Designing a minibinder against a DUF35 domain protein

The target is a DUF35 domain-containing protein from Gammaproteobacteria, and the sequence used may be just one domain of it. The binding site is an exposed strand, the loop that follows it and a neighbouring helix.

Target sequence: MTELTTNLQWNLHCDFSQPQGELYSQFMSALKDKVFLGTKIGEKSYFPVKQFCSTTYQEPEKVLESDGVGVVESFTIYNKKPSRVAFPGADLTVEAPYIVAAISVHNSSQSFFHFLSGVDIDNPLALLKSIKAGLEVRPVWAENRQGNILDILYFEPVSS

Starting binder, 64 residues: SSSDALAFALKYGQFFYTKREGNEEVLRMAEEYLAEMRRDPDADPEDIEMVELTIRILREYLAD

This is the structural model for those sequences.
Amino acid sequence: MTELTTNLQWNLHCDFSQPQGELYSQFMSALKDKVFLGTKIGEKSYFPVKQFCSTTYQEPEKVLESDGVGVVESFTIYNKKPSRVAFPGADLTVEAPYIVAAISVHNSSQSFFHFLSGVDIDNPLALLKSIKAGLEVRPVWAENRQGNILDILYFEPVSS
Amino acid sequence: SSSDALAFALKYGQFFYTKREGNEEVLRMAEEYLAEMRRDPDADPEDIEMVELTIRILREYLAD
Repeated sequence: MTELTTNLQWNLHCDFSQPQGELYSQFMSALKDKVFLGTKIGEKSYFPVKQFCSTTYQEPEKVLESDGVGVVESFTIYNKKPSRVAFPGADLTVEAPYIVAAISVHNSSQSFFHFLSGVDIDNPLALLKSIKAGLEVRPVWAENRQGNILDILYFEPVSS
Repeated sequence: SSSDALAFALKYGQFFYTKREGNEEVLRMAEEYLAEMRRDPDADPEDIEMVELTIRILREYLAD
């Protein structure tokens, strides 16, 4: 956990110093049922699951369920070239342009990074002007889900 | 002067917050980063153009 870059870390994450495979496996398995798992640690809730609060040394008190609806906190438009995105069980070349958003699932004290679609990627100024109190988004679920992060294809505005 | 994540996002794409005050910070950091890139003889001209575009968008957004 000593070198963390904020908006790309989740897709590259394997924190070997603190992972609990069981909780991570539960999170991935629940995606097959369109359930977005989180954990409660102390007074805070975290979506997706968080095994351990490294600052307070507290462990999860319980597992929480969500439909994955949240708000966009920030986004990056990637314009230049395809990039490779690797998940457990999937290895993708993603064609530019595309958006990766930092999404705060409701009640979460952390962000989840994933693809964002359903917005006008070619007109960032208009997009910024249209967003008032944040952009509320929902997951778009794959029809055939296999228990990995791509069971959510992307997030989209709830008003679309 | 700025977070490594923001510098990375500005190099590879166009980064925005959804809230106005976040974008005021992005603009300030992007202007600093552009000045650094213009002093770097190895800076990629396409990266400079991307940061210039981000700055132009944010200046117009924040002037409103």

Every statement about binding here comes from computation on predicted structures, and nothing is measured.

At the start, the binder lays its strand along the target's, with backbone hydrogen bonds from binder Gln14, Phe16 and Thr18 to target Ile77, Phe75 and Glu73. The binder's first helix lies near target Tyr78, while its third runs from target Asn79 and Lys80 to the helix carrying Pro124, Leu125, Leu128 and Lys129. In each round, a script mutates the running best, and the result is compared with it.

1. Problem: What does M50F/I57L, in the binder's third helix, do to the starting design? Solution: Predicted binding is much weaker. Met50 had rested on target Asn79, and Ile57 on target Pro124 and Leu125, but the variant has no reliable placement. A rigid ring or a differently branched chain may fit poorly, though the two effects cannot be separated. The starting design remains the running best.

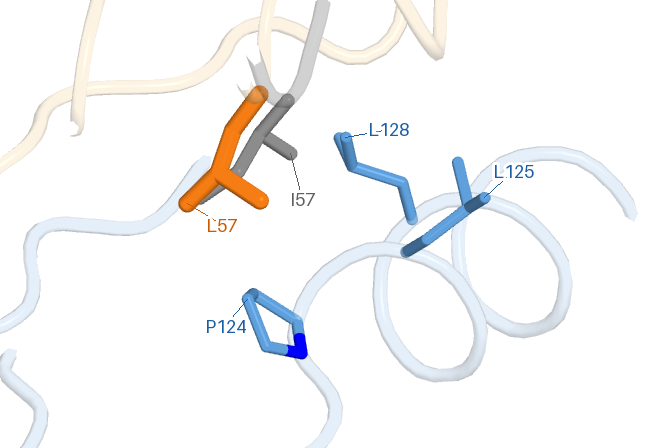
I57L beside target Pro124, Leu125 and Leu128, with the old side chain gray, the new one orange and target residues blue. These views use one predicted model apiece and draw its polar contacts as dashes; a bond that most other predictions lack is treated as absent in the text.

2. Problem: How does A9K/K11L fare in the first helix? Solution: The modelled interface deteriorates sharply, and the pair is dropped. Positions 9 and 11 only graze target Thr76 and Lys80, before and after. Yet the binder shifts, its Phe16 leaving target Pro124 and its Thr18 leaving target Phe75. The slight contacts at the mutated positions do not explain so large a loss.

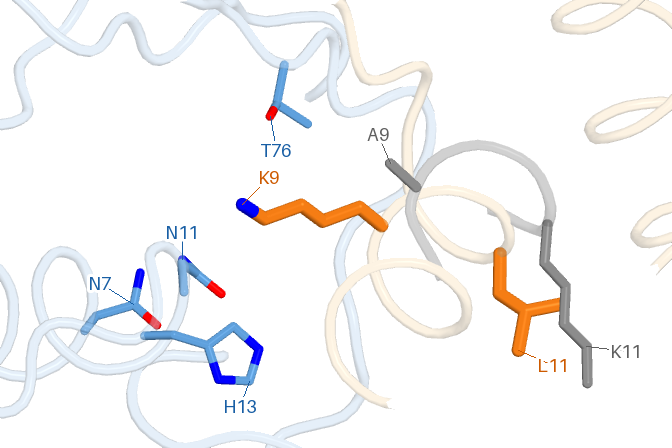
A9K/K11L with target Asn7, Asn11, His13 and Thr76.

3. Problem: What follows when Y61F removes a hydroxyl from the third helix? Solution: The mutation is expected to reduce affinity and is not kept. Phe61 retains target Leu128 and Lys129 and adds Leu125 and Lys132. However, the pose shifts, and binder Thr18 loses its hydrogen bond to target Val72 and its packing on Val72 and Phe75. Extra contact along the helix seems to come at the strand's expense.

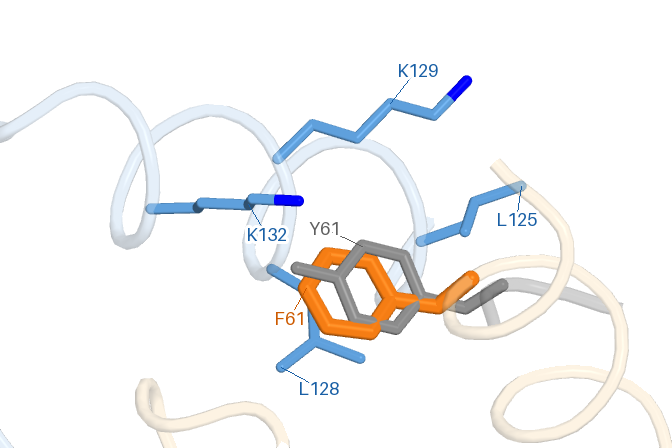
Y61F among target Leu125, Leu128, Lys129 and Lys132.

4. Problem: What is the effect of T18V/L58F, just past the strand and in the third helix? Solution: The pair is predicted to destabilize the complex severely, with no dependable pose, and is discarded. Valine resembles Thr18 in shape but lacks the hydroxyl that bonded to the backbone of target Val72 and Glu73. Leu58 only brushed target Leu128, and a ring there might crowd the binder's own fold. Either could be responsible.

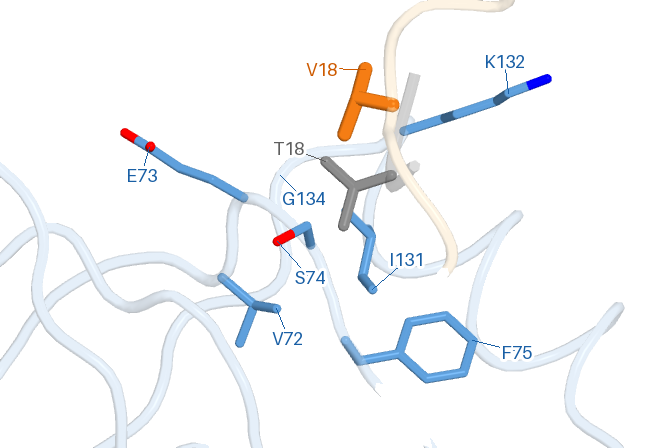
T18V with target Val72, Glu73, Phe75 and Ile131.

5. Problem: What happens when F8Y adds a hydroxyl to the first helix? Solution: The modelled interface improves, and this variant becomes the running best. Phe8 had no consistent target contact, whereas Tyr8 lightly touches target Tyr78. Binder Tyr12 also gains backbone hydrogen bonds to target Asn79 and Lys80. The benefit may therefore be indirect, with the more polar ring helping this helix settle against the target loop.

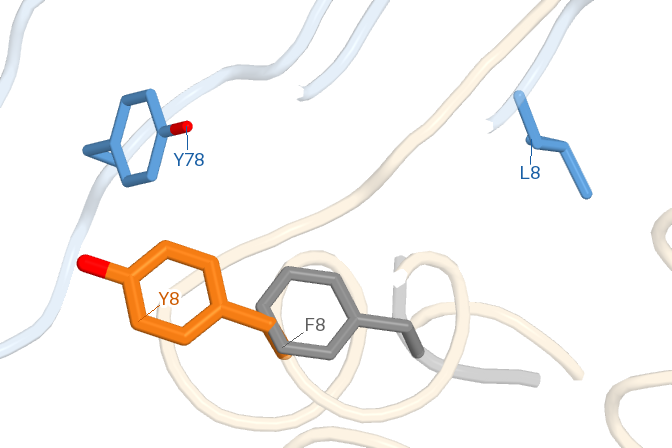
F8Y near target Leu8 and Tyr78.

6. Problem: How does the new running best respond to L10A/F15Q, in the first helix and the strand? Solution: Predicted binding weakens greatly, so neither mutation stays. Phe15 had packed on target Leu8 and Ser74, while Gln15 meets Thr76 instead. The binder moves, and its Tyr12 loses both new hydrogen bonds. Losing an aromatic surface is a plausible cause, but position 10, though away from the target, could matter to the fold.

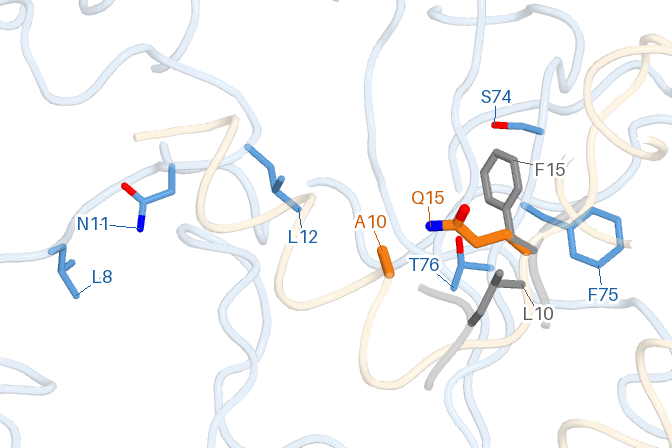
L10A/F15Q with target Leu8, Ser74 and Thr76.

7. Problem: What does G13F do at the beginning of the binder's strand? Solution: It is expected to reduce affinity drastically and is set aside. Gly13 had lain just within reach of target Ile77, Tyr78 and Asn79, and with phenylalanine no convincing complex emerges. Glycine takes little room and allows unusual backbone angles, and either property may be needed here.

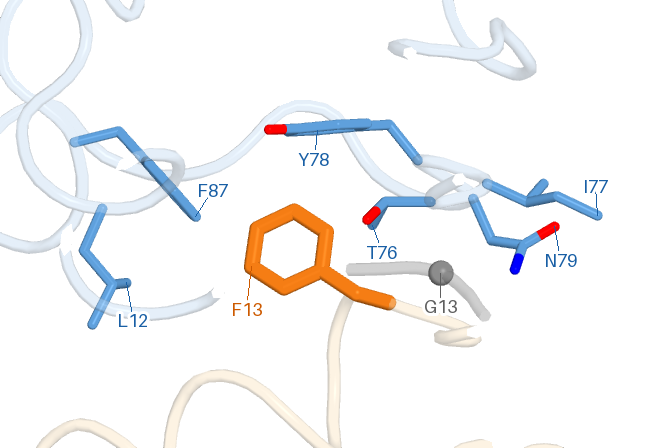
G13F beside target Ile77, Tyr78 and Asn79.

8. Problem: What comes of Y17S, farther along the strand? Solution: Predicted binding is weaker, and tyrosine stays. Its ring had packed on target Ser74, whereas Ser17 merely skims Glu73, Ser74 and Leu128. The pose shifts, costing binder Tyr12 its backbone bonds and binder Thr18 its contact with target Phe75. A large ring probably helps hold the paired strands in position.

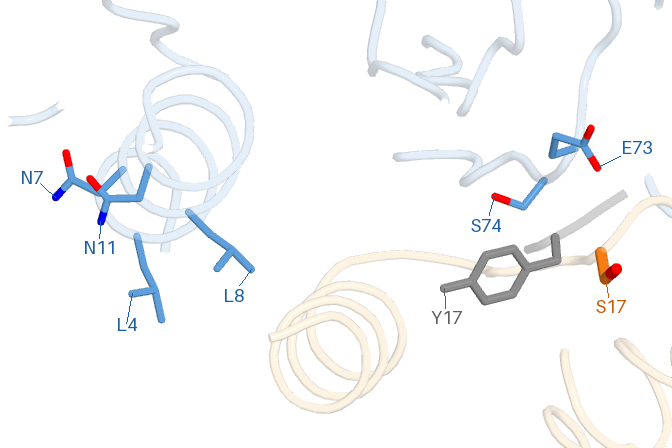
Y17S with target Glu73 and Ser74.

9. Problem: How does M50N/Y61F fare in the third helix? Solution: The modelled interface deteriorates greatly, and the running best is unchanged. Met50 now spans target Asn79 and Lys80, but the shorter Asn50 reaches only Lys80. As in round 3, Phe61 spreads along the target helix while binder Thr18 loses target Val72. The larger setback suggests that Asn50 adds a cost, although the parent design also differs.

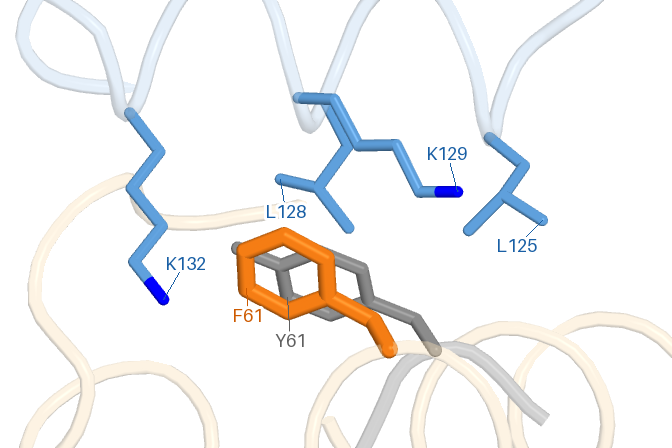
Y61F, one mutation of this pair, with target Leu125, Leu128, Lys129 and Lys132.

10. Problem: What does F16V do in the middle of the strand? Solution: It is predicted to destabilize the complex strongly and is rejected. Phe16 had packed against target Phe75, Pro124 and Leu128, linking the target's strand and helix. The variant finds no trustworthy pose. Valine generally suits strands but is probably too short to cover this hydrophobic patch.

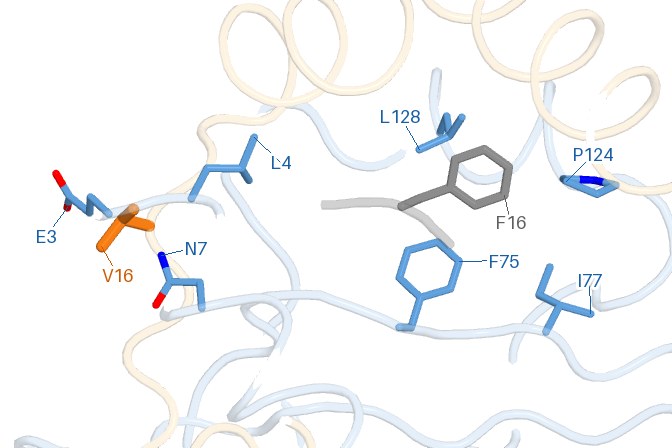
F16V laid onto the earlier design's pose, with target Phe75, Ile77, Pro124 and Leu128.

11. Problem: What results from Y12N/E24R, in the first and second helices? Solution: The pair is expected to enhance affinity and joins F8Y in the running best. Asn12 keeps the packing on target Tyr78 and the backbone bond to Asn79, but gives up Lys80 and Lys81. Binder Lys11 now bonds to target Lys80, binder Tyr8 packs on target Tyr78, and binder Ala9 on target Thr76. A smaller residue 12 may let the helix sit closer. Position 24 makes no consistent target contact, but its charge reversal could also contribute.

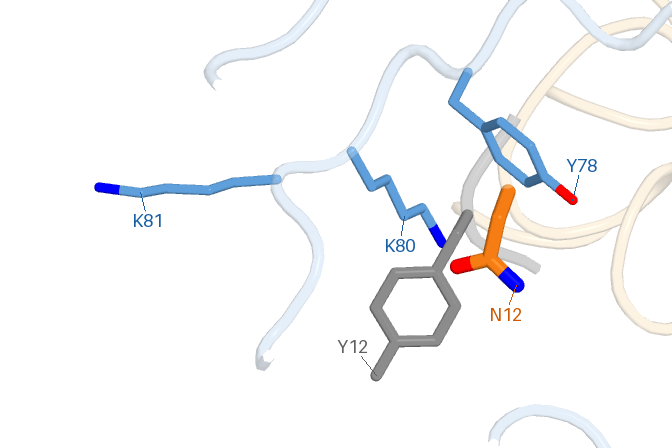
Y12N with target Tyr78, Lys80 and Lys81.

12. Problem: What happens when F16M puts a flexible chain in the strand? Solution: Predicted binding is weaker, so Phe16 is retained. Met16 preserves the backbone bond to target Phe75 and packs on Phe75 and Leu128, but misses Pro124. The binder shifts, and its Ala9 leaves target Thr76. Methionine seems to fill the patch better than valine, yet less fully than a ring.

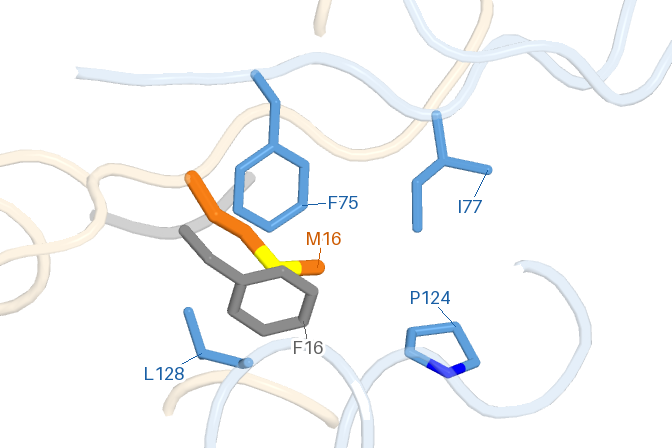
F16M among target Phe75, Ile77, Pro124 and Leu128.

13. Problem: How does T18H fare in the loop after the strand? Solution: The modelled interface deteriorates markedly, and threonine stays. His18 still engages target Glu73 and Ile131, but loses the hydrogen bond to Val72 and the packing on Val72 and Phay75's ring. Farther away, the binder's first helix gives up contacts with target Thr76, Tyr78 and Asn79. The imidazole appears too bulky to sit as threonine does.

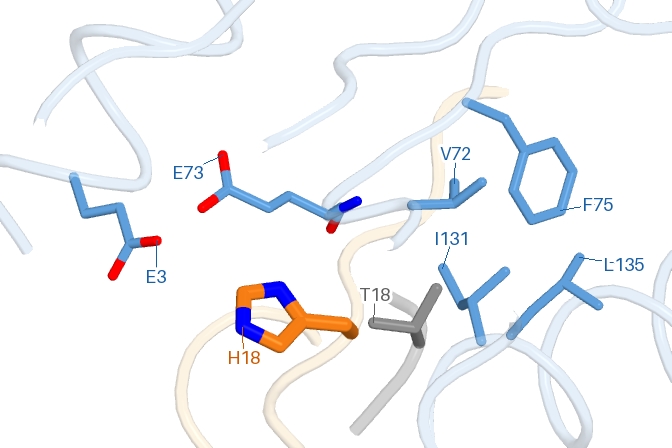
T18H with target Val72, Glu73, Phe75 and Ile131.

14. Problem: What does Y8R/Y61T do to the first and third helices? Solution: A large drop in affinity is expected, and the pair is discarded. Tyr8 had packed on target Tyr78, and Tyr61 on target Leu128 and Lys129. With both rings gone, the binder cannot be placed with confidence. It may have lost support at both ends of the site, but each mutation's share is unknown.

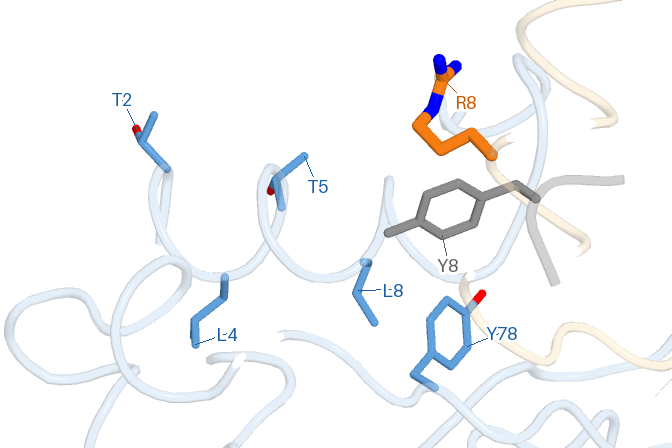
Y8R with target Leu4, Leu8 and Tyr78.

15. Problem: What follows from Y8L/Y17H, in the first helix and the strand? Solution: The pair is predicted to destabilize the complex and is not carried forward. Leu8 leaves target Tyr78 and only grazes His13, while His17 trades packing on target Ser74 for several glancing contacts. Binder Gln14 also loses a hydrogen bond to target Asn79. Both replacements may be too small to stand in for tyrosine.

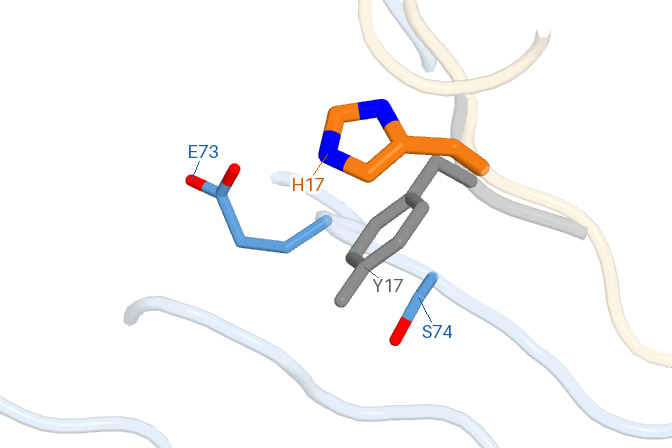
Y17H beside target Glu73 and Ser74.

16. Problem: How does the binder respond to F16R/Y17H, at adjacent strand positions? Solution: Predicted binding is far weaker, and the running best stands. The binder adopts another pose, with Arg16 on target Pro48 and His17 against target Ser111 and Phe113. Neither keeps its original partners. A charge facing the hydrophobic patch could account for this, though His17 may contribute.

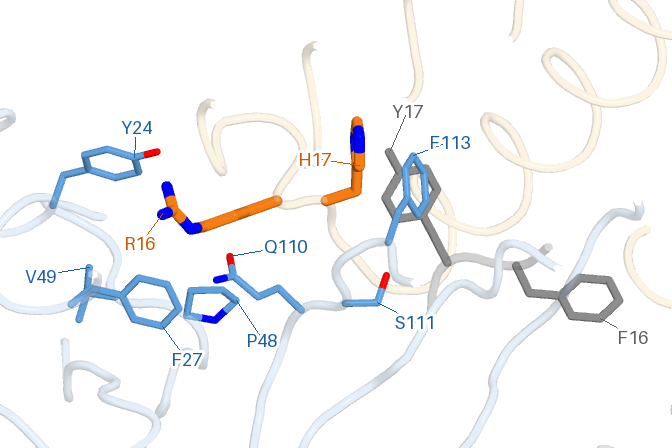
F16R/Y17H with the old binder laid onto the new pose, near target Pro48, Ser111 and Phe113.

17. Problem: What is the effect of Q14M/I57M, in the strand and third helix? Solution: The modelled interface deteriorates steeply, so both are dropped. Met14 keeps the backbone bond to target Ile77 and packs on Ile77 and Pro124, but cannot replace glutamine's hydrogen bond to Asn79. Met57 loses target Pro124 and scarcely reaches Leu125. The first helix also loses contacts, so the added hydrophobic packing apparently fails to compensate.

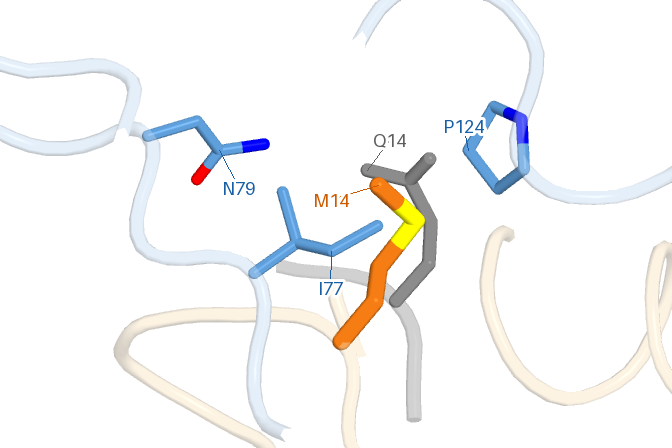
Q14M with target Ile77, Asn79 and Pro124.

18. Problem: What comes of A9V/T18S, in the first helix and the loop after the strand? Solution: The pair is expected to reduce affinity and is not adopted. Val9 packs on target Leu8 instead of Thr76. Ser18 bonds to target Glu73 and still touches Ile131, but loses Val72 and Phae75. Threonine's methyl group may supply packing and orient its hydroxyl, although Val9 could share the blame.

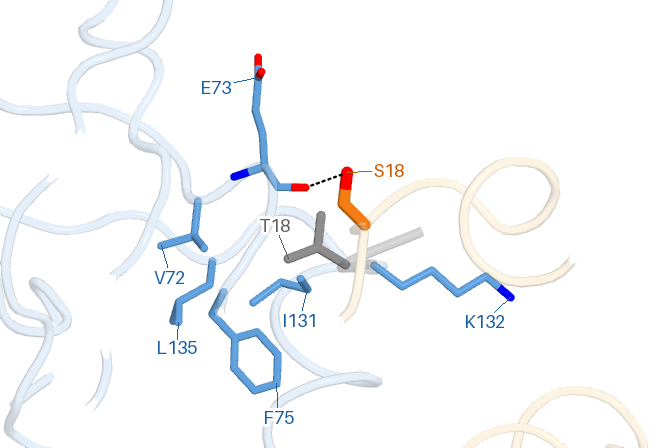
T18S with target Val72, Glu73, Phe75 and Ile131.

19. Problem: What does F16R do on its own? Solution: It is predicted to destabilize the complex severely and is rejected. The model gives no credible pose to replace the one with Phe16 on target Phe75, Pro124 and Leu128. Arginine is thus damaging even without Y17H, probably because these nonpolar side chains offer its charge no partner.

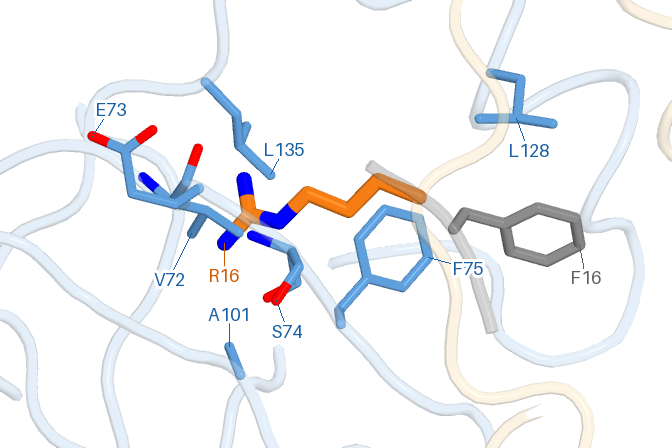
F16R laid onto the earlier design's pose, with target Phe75 and Leu128.

The overall best design comes from round 11 and carries F8Y/Y12N/E24R. Its predicted binding is much stronger than that of the starting design, and its interface is modelled with confidence.

Final sequence: SSSDALAYALKNGQFFYTKREGNREVLRMAEEYLAEMRRDPDADPEDIEMVELTIRILREYLAD

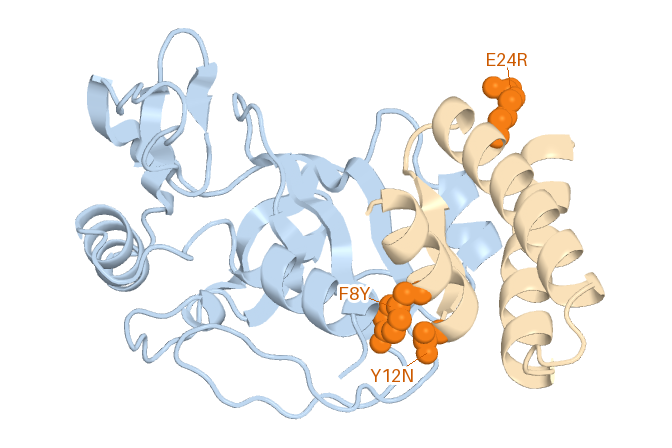
The whole final complex, with the target pale blue, the binder pale orange and side chains that differ from the start as orange spheres.

What does this target want from a binder? The predictions favor a strand paired with target Glu73 to Ile77, with phenylalanine at binder position 16 covering target Phe75, Pro124 and Leu128. They also favor glycine at 13, tyrosine at 17 against target Ser74, and threonine at 18, which combines a hydrogen bond with compact packing. Binder Gln14 and Phe15 look worth keeping, though each is changed only in a pair.

Around the target loop, the predictions favor binder Tyr8 against target Tyr78, a small residue at 9, and Asn12, which is tested only together with Arg24. In the binder's third helix, they favor tyrosine over phenylalanine at 61 and, less certainly, the original Met50 and Ile57. Binder Asp47 forms a salt bridge with target Lys80, and binder Glu60 packs on target Leu125, but neither is varied. The models argue against charge or a short side chain at 16, bulk at 13 or 18, and new contacts gained by unseating the paired strands.